Engineer: What is the starting design, and how does it sit?

Analyst: It is an antibody Fv against a WXG100 family type VII secretion target from Actinomycetota. Structures and outcomes alike are computed, so every effect is a prediction and none is a measurement.

Engineer: These are the sequences, numbered sequentially along each chain.

Target: MCAPPFHRHTVAMQGGCHVLHAVMVISANLVNTTNLLDGAIADLERSIARSGWAGPARIAYDDVATEFRSRLIALVTRAQSLG

Starting design: VH: EVQLQESGPSLVKPSQTLSLTCSVTGDSVTRFYLSWIRKFPGNKLEYMGYIFLLGETYYHPSLKSRISITRDTSKNQYYLQLNSVTTEDTATYYCARGGGYYWGQGTSVTVSS VL: DIVLTQSPATLSVTPGDSVSLSCRASQSVTKSLHWYQQKSHESPRLLIKYASVLQSGIPSRFSGSGSGTDFTLSINSVETEDFGMYFCQQTYLLPYTFGGGTKLEIK

Predicted structure:
């Protein structure tokens, strides 16, 4: 949808196009970060399962990690809806 | 061990508001965000939304105009309110820890005249 | 929305058989795919997180594999307590979605 700035008669459209580009770059960076985090979480979860770690501290880790990741997903979803 | 228990009416008339409560009991409470999920007849599951520890909510887009998820931390309870129900809202309703880590028992709700 | 397609819809087996249940996503969900079991008159129980991480208290005859769009739940030597519904769920993007389920039933 964003064309390169070839026509100068649409300054407001050029401004909106630059904002859309920035949102797409931020969204891609957020997706890449979430994908890396998913990989790290999967590896960490595997290690934790093999160790047999359990109890209140493990439960607290699960809760914190789950909400943190869910907040990142909410940001990605919001950013993508702008694009 | 933390336990989740849904409660509320089993029968609601069309156009009314469905109100459900999720009660949390156990030694370790309320360090997790809470989701609402429903299971339709025919085993279709729908993720309805959540409420985070700081109170921020998410609602499924198809429900966004009708749904409210709230909580009362002094009572260790979470609430689901669904306005203007139709027979298509007939389902078993679950509250769940996080995105689905641990589910309550579920409560069956029929929407019928 | 990300669609999860589970197959087969019904799987009839004799105890002792080994089985595989499929979940396919309409786009990549990386490893953010989880498996649940729901027996008659019970709530869903988490079996496997992140495609392959077996949860505490789940028998080792259960395993999961896959990444991206194609995922498998395997049960080595099905036992009578394993009959019921199995659902996959993705938590890669909102709205989170579930597959339609596979019913594992006695032959």
């Amino acid at each position: 949808m964003c064309a390169p700035p070839f026509h100068r008669h649409t300054v407001a459209m050029q401004g909106g196009c630059h904002v859309l580009h920035a949102v797409m770059v931020i969204s891609a960076n957020l997706v890449n970060t979430t994908n890396l985090l998913d990989g790290a979480i999967a590896d960490l979860e595997r290690s934790i399962a093999r160790s047999g770690w359990a109890g209140p501290a493990r439960i607290a880790y699960d809760d914190v990690a789950t909400e943190f990741r869910s907040r990142l997903i909410a940001l990605v979803t919001r950013a993508q809806s702008l694009g | 061990e933390v336990q989740l228990q849904e409660s509320g009416p089993s029968l609601v008339k069309p156009s009314q508001t469905l109100s459900l409560t999720c009660s949390v009991t156990g030694d370790s409470v309320t360090r997790f965000y809470l989701s609402w999920i429903r299971k339709f007849p025919g085993n279709k599951l729908e993720y309805m939304g959540y409420i985070f520890l700081l109170g921020e909510t998410y609602y499924h887009p198809s429900l966004k105009s009708r749904i409210s998820i709230t909580r009362d931390t002094s009572k260790n309870q979470y609430y689901l309110q669904l306005n203007s129900v139709t027979t298509e809202d007939t389902a078993t309703y679950y509250c769940a820890r996080g995105g689905g880590y641990y589910w309550g028992q579920g409560t069956s709700v029929t929407v019928s005249s | 929305d990300i669609v999860l397609t589970q197959s087969p819809a019904t799987l009839s087996v004799t105890p002792g058989d080994s089985v595989s249940l499929s979940c396919r996503a309409s786009q990549s969900v990386t490893k953010s795919l989880h498996w649940y079991q729901q027996k008659s008159h019970e709530s869903p129980r988490l079996l496997i997180k992140y495609a392959s991480v077996l949860q505490s208290g789940i028998p080792s005859r259960f395993s999961g594999s896959g990444s991206g769009t194609d995922f498998t739940l395997s049960i080595n030597s099905v036992e009578t307590e394993d009959f019921g519904m199995y659902f996959c769920q993705q938590t890669y993007l909102l709205p989170y979605t579930f597959g339609g389920g596979t019913k594992l039933e006695i032959k």

Analyst: The Fv lies across a helical surface. Its heavy chain covers the target from D63 to R71, with salt bridges at both ends. The light chain meets the stretch from N35 to R46, along with R69 and the patch formed by I73, A74 and T77. This design is our template, the one each round builds on until a better one replaces it.

Engineer: What happens with heavy F32->Y + light Y50->K?

Analyst: Heavy F32 rests on target D63, and light Y50, in CDR-L2, on target I41 and A42. The variant is a far poorer predicted binder, with no reliable pose. A charge may sit badly on that nonpolar patch, but the two substitutions cannot be separated.

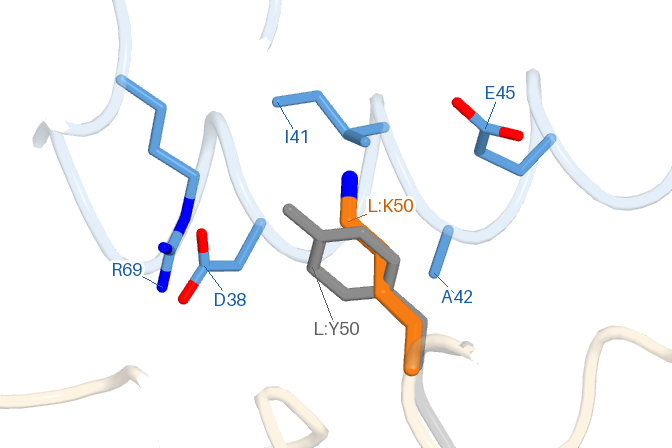
Light Y50->K overlaid on the template's pose near target I41 and A42, with the old side chain gray, the new one orange and target residues blue. Dashes in these pictures mark polar contacts in a single prediction; the text counts only contacts that most of the models share.

Engineer: And light K49->R + light Y50->D?

Analyst: Light K49, a framework residue next to Y50, forms a salt bridge with target E45 and lies near the like-charged R58. Computed binding goes down sharply, and the placement becomes uncertain. Arginine keeps the charge, but aspartate could be repelled by target D38 and E45.

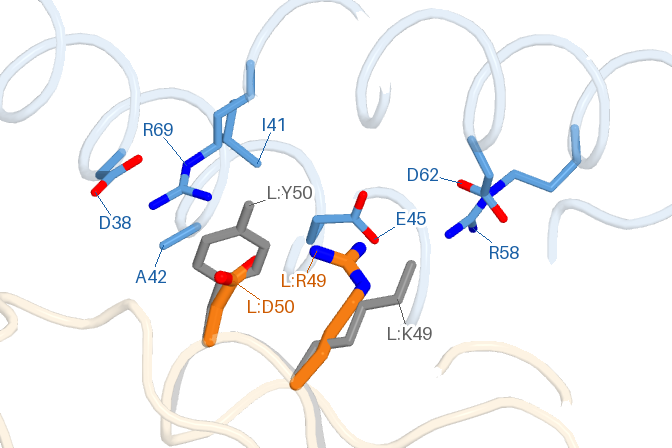
Light K49->R + light Y50->D overlaid on the template's pose, with target D38, E45 and R58.

Engineer: How about heavy L54->Y + light Y50->F?

Analyst: Heavy L54 only grazes target R71, while light Y50 covers target I41 and A42. Predicted affinity falls steeply. No dependable pose remains to show whether the added bulk or the missing hydroxyl matters more.

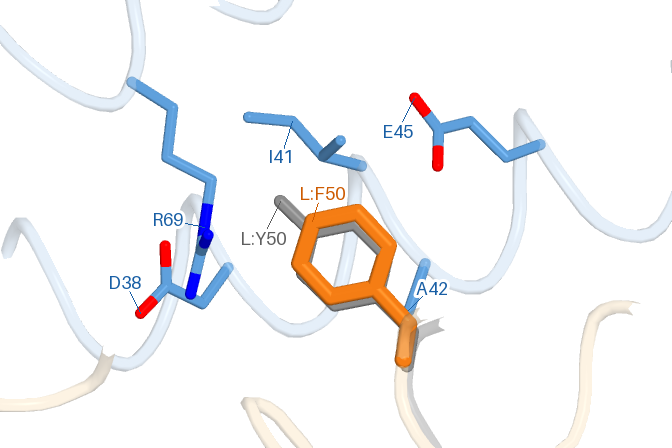
Light Y50->F with target I41, A42 and R69.

Engineer: What does light K31->I + light K49->G do?

Analyst: Light K31 touches target A42 close to the positive R46, and light K49 pairs with target E45. The combination is predicted to be very harmful, leaving the complex poorly defined. Losing the salt bridge may outweigh any relief from repulsion.

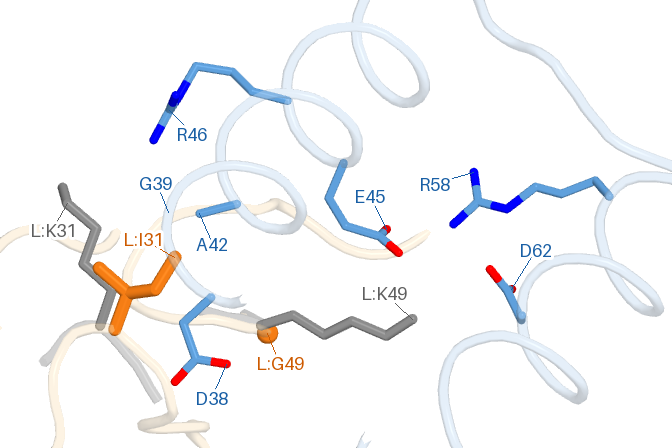
Light K31->I + light K49->G overlaid on the template's pose, with target A42, E45 and R46.

Engineer: What about heavy L53->S?

Analyst: This CDR-H2 leucine leans on target E67 and hydrogen-bonds to it through its backbone. With serine, predicted affinity rises, and the variant becomes the template. The backbone bond stays and the side chain adds another, probably because a hydroxyl suits a carboxylate better than a hydrocarbon does. Elsewhere, heavy F32 leaves target D63, and light K31 is no longer close to target R46.

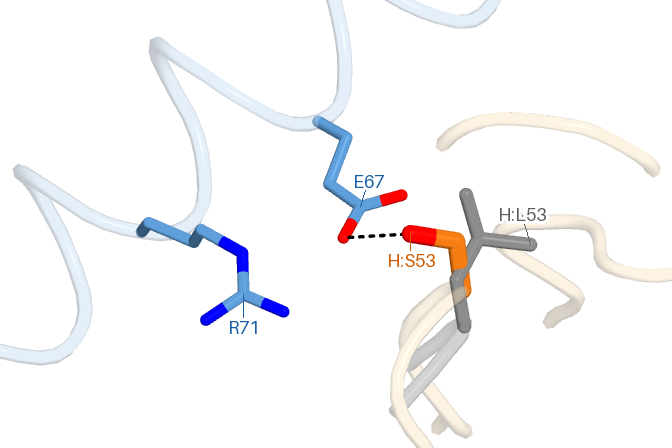
Heavy L53->S with target E67 and R71.

Engineer: And light Y96->L?

Analyst: Light Y96, in CDR-L3, sits against target I73. The substitution is expected to hurt. Leucine scarcely reaches I73, and light K31 again approaches the like charge of target R46. The ring's length seems necessary to span the gap.

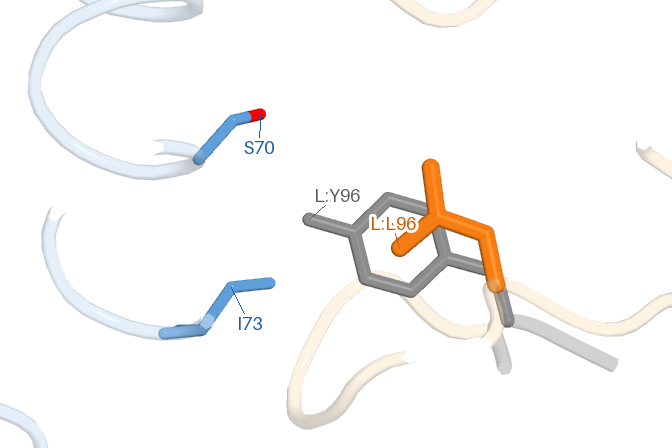
Light Y96->L with target S70 and I73.

Engineer: What comes of heavy Y33->R?

Analyst: This CDR-H1 tyrosine lies across target T66, E67 and S70 and hydrogen-bonds to S70. Computed binding goes down. Arginine keeps that bond but loses the packing, and new backbone bonds from heavy G99 to target D62 and T66 do not compensate. The ring's broad face is probably what counts.

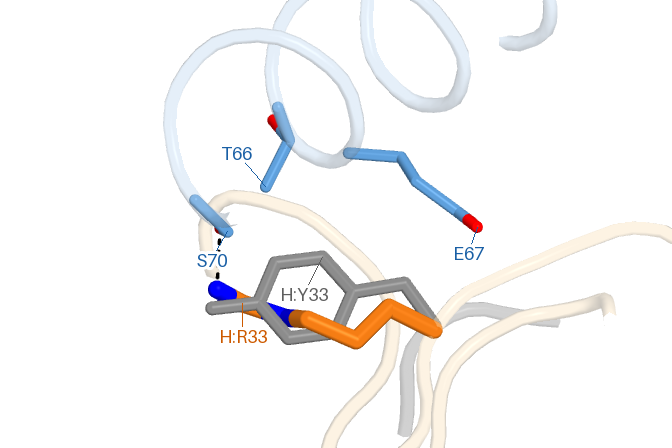
Heavy Y33->R with target T66, E67 and S70.

Engineer: How does heavy Y50->L + heavy E56->G fare?

Analyst: Heavy Y50 just brushes target S70 and A74, and heavy E56 makes a salt bridge with target R71. This is a much poorer predicted binder, without a settled pose. The missing charge pair is a plausible cause, though the tyrosine could also be supporting the loops around it.

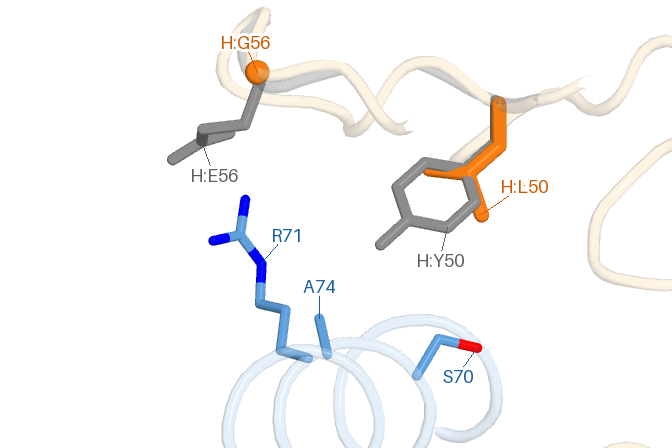
Heavy Y50->L + heavy E56->G overlaid on the template's pose, with target S70, R71 and A74.

Engineer: And heavy Y33->D + light L54->V?

Analyst: Heavy Y33 covers target T66, E67 and S70, whereas light L54 has only a glancing contact with target A49. Predicted affinity falls a long way, and the Fv has no clear placement. Aspartate removes the ring and puts an acid near target E67, so I suspect it more than the valine.

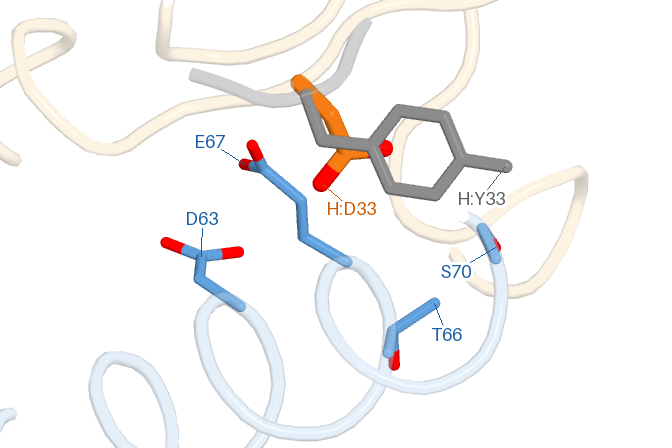
Heavy Y33->D overlaid on the template's pose, with target D63, T66, E67 and S70.

Engineer: What about heavy Y33->R + heavy F52->Y?

Analyst: Both rings touch target E67 and S70, and heavy F52 also reaches R71. The pair is expected to hurt badly, and no trustworthy pose emerges. Arginine alone cost less, which suggests the added hydroxyl compounds the damage.

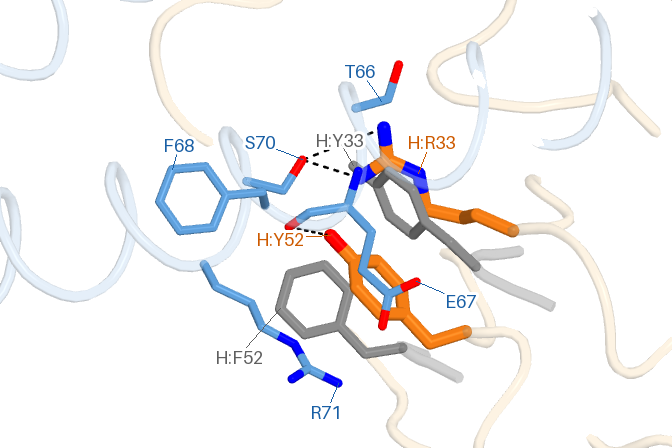
Heavy Y33->R + heavy F52->Y with target E67, S70 and R71.

Engineer: What happens with light Y50->L + light Y92->R?

Analyst: In the current template, light Y50 contacts target I41, A42, E45 and R69, with a hydrogen bond to R69. Light Y92 touches and hydrogen-bonds to target N35. Computed binding goes up, and both substitutions enter the template. Leucine keeps the nonpolar contacts with I41 and A42, while arginine bonds to T34, N35 and the backbone of V31. Heavy Y101 also gains a bond to target D63. Arginine's reach and multiple donors may explain the gain, but neither substitution is seen alone.

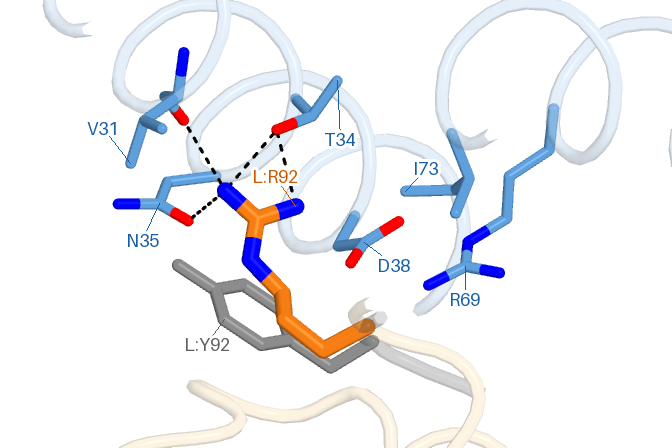
Light Y92->R with target V31, T34 and N35.

Engineer: And heavy F52->I + light L50->Y?

Analyst: Heavy F52 lies against target E67, S70 and R71, and light L50 against target I41 and A42. The pair is predicted to be harmless but no real help, so the template stays. Tyrosine regains its bond to target R69, while isoleucine loses S70, and heavy Y33 loses its bond to that serine too. The gains and losses may cancel.

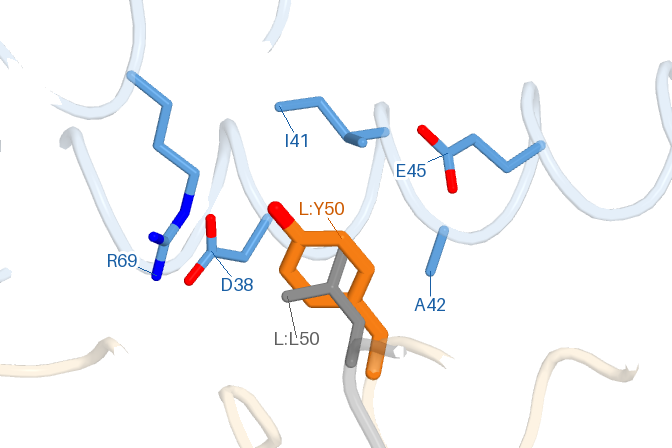
Light L50->Y with target I41, A42 and R69.

Engineer: How about heavy R97->K + light L50->E?

Analyst: Heavy R97, in CDR-H3, pairs with target D63, and light L50 rests on target I41 and A42. Computed binding goes down drastically, with no convincing pose. Lysine may not reproduce arginine's geometry, and glutamate brings charge to a nonpolar patch flanked by acids. Either could be responsible.

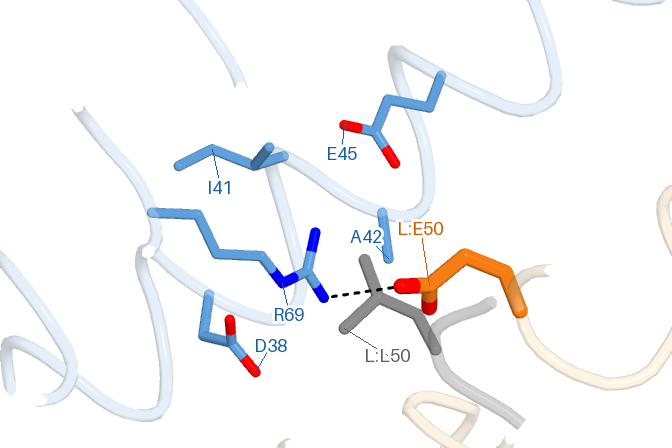
Light L50->E with target D38, I41, A42 and E45.

Engineer: What does heavy Y33->R + heavy E56->Q do?

Analyst: Heavy Y33 spans target T66, E67 and S70, and heavy E56 pairs with target R71. These substitutions are predicted to be severely harmful, and the pose is unresolved. The loss exceeds that with arginine alone, hinting that a neutral amide cannot replace the charge facing R71.

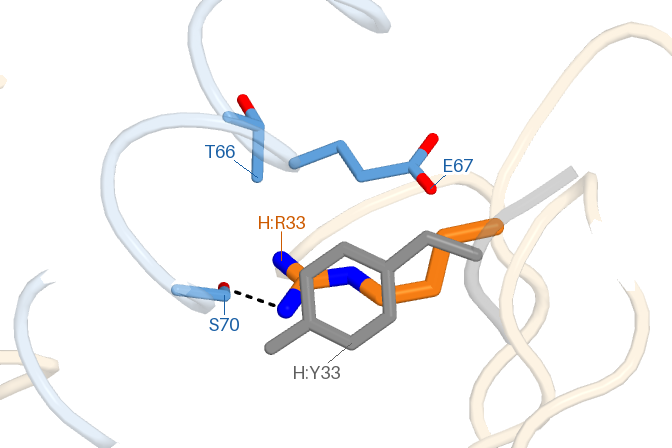
Heavy Y33->R with target T66, E67 and S70.

Engineer: And light T30->S + light T91->D?

Analyst: Light T30 touches target N35, and light T91 hydrogen-bonds to target R69 through both backbone and side chain. The result is a better predicted binder and becomes the template. Serine bonds to N35, and aspartate forms a salt bridge with R69. Heavy V2 and Y102 now meet target I59, and light L93 meets T77, although light R92 lets go of target V31 and T34. The charge pair is an appealing explanation, but the serine may contribute.

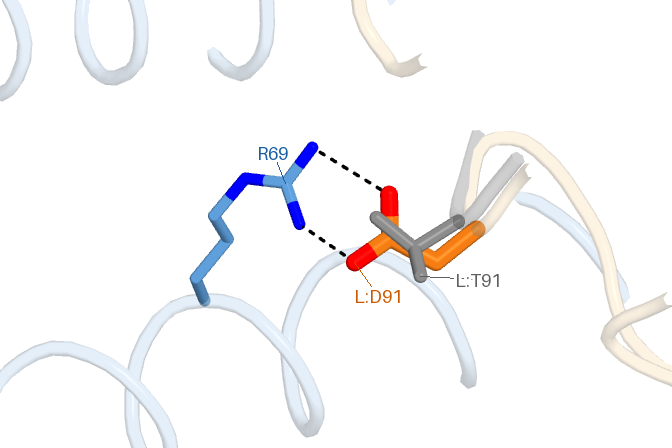
Light T91->D with target R69.

Engineer: What comes of heavy Y101->D + light L50->Y?

Analyst: Heavy Y101, in CDR-H3, covers target D62, D63 and T66 and hydrogen-bonds to D63. Light L50 now touches target D38 and I41. Predicted affinity falls heavily. The aspartate holds no lasting contact, and the packing on target I59 disappears, while the light tyrosine lies on I41, A42 and E45. That tyrosine was tolerated before, so the likelier cause is trading a ring for an acid beside two target acids.

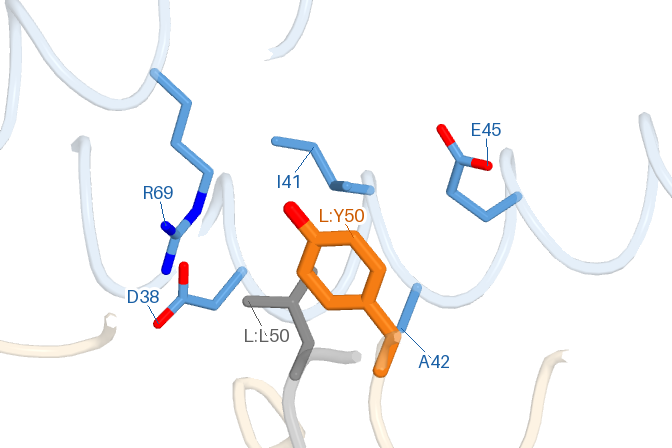
Light L50->Y with target I41, A42 and E45.

Engineer: What about light L93->I?

Analyst: This CDR-L3 leucine rests on target T77. Its isomer makes a poorer predicted binder. Isoleucine keeps no stable contact, light L94 loses its backbone bond to T77, and the heavy chain slips off target I59, despite a new salt bridge from light R92 to target D38. Branching next to the backbone may disturb the loop's fit.

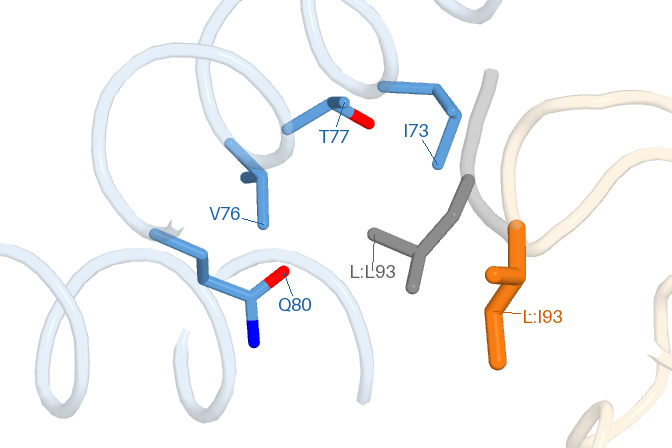
Light L93->I with target I73, V76, T77 and Q80.

Engineer: And light L50->F + light L93->V?

Analyst: Light L50 touches target D38 and I41, and light L93 touches target T77. Together the substitutions are expected to hurt. Phenylalanine spreads over target I41, A42, E45 and R69, but valine loses T77, and the light L94 bond and the I59 contacts vanish again. Valine branches as isoleucine does, so the same explanation may apply, though phenylalanine's share is unknown.

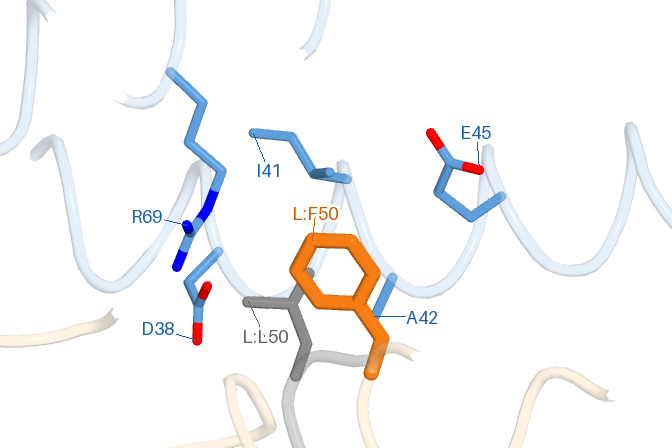
Light L50->F with target I41, A42, E45 and R69.

Engineer: Which design comes out best overall?

Analyst: The template carrying heavy L53->S + light T30->S + light Y50->L + light T91->D + light Y92->R. It is a far better predicted binder than the start, though its modelled interface is only moderately certain.

Final design: VH: EVQLQESGPSLVKPSQTLSLTCSVTGDSVTRFYLSWIRKFPGNKLEYMGYIFSLGETYYHPSLKSRISITRDTSKNQYYLQLNSVTTEDTATYYCARGGGYYWGQGTSVTVSS VL: DIVLTQSPATLSVTPGDSVSLSCRASQSVSKSLHWYQQKSHESPRLLIKLASVLQSGIPSRFSGSGSGTDFTLSINSVETEDFGMYFCQQDRLLPYTFGGGTKLEIK

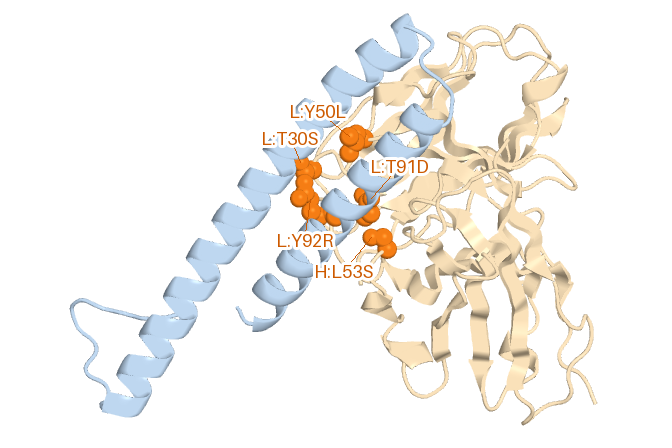
The whole final complex, with the target pale blue, the binder pale orange and side chains that differ from the start as orange spheres.

Engineer: So what does this target want from a binder?

Analyst: The predictions favor aromatic rings against its helical surface: heavy Y33 over target T66 to S70, heavy Y101 over D62 and D63, and light Y96 on I73. They favor a small hydroxyl at heavy 53 for target E67, and leucine at light 93 for target T77.

Complementary charges surround that packing. Heavy E56 meets target R71, heavy R97 meets D63, light K49 meets E45 and light D91 meets R69. Light S30 and R92 offer hydrogen bonds to target N35, and leucine or tyrosine at light 50 covers target I41. Those positions change only in pairs, so their individual worth is less certain.

The predictions argue against replacing the rings at heavy 33 and 101 with charged residues, shortening light 96, or putting isoleucine or valine at light 93. More tentatively, they also discourage a charge at light 50 and any removal of the salt bridges.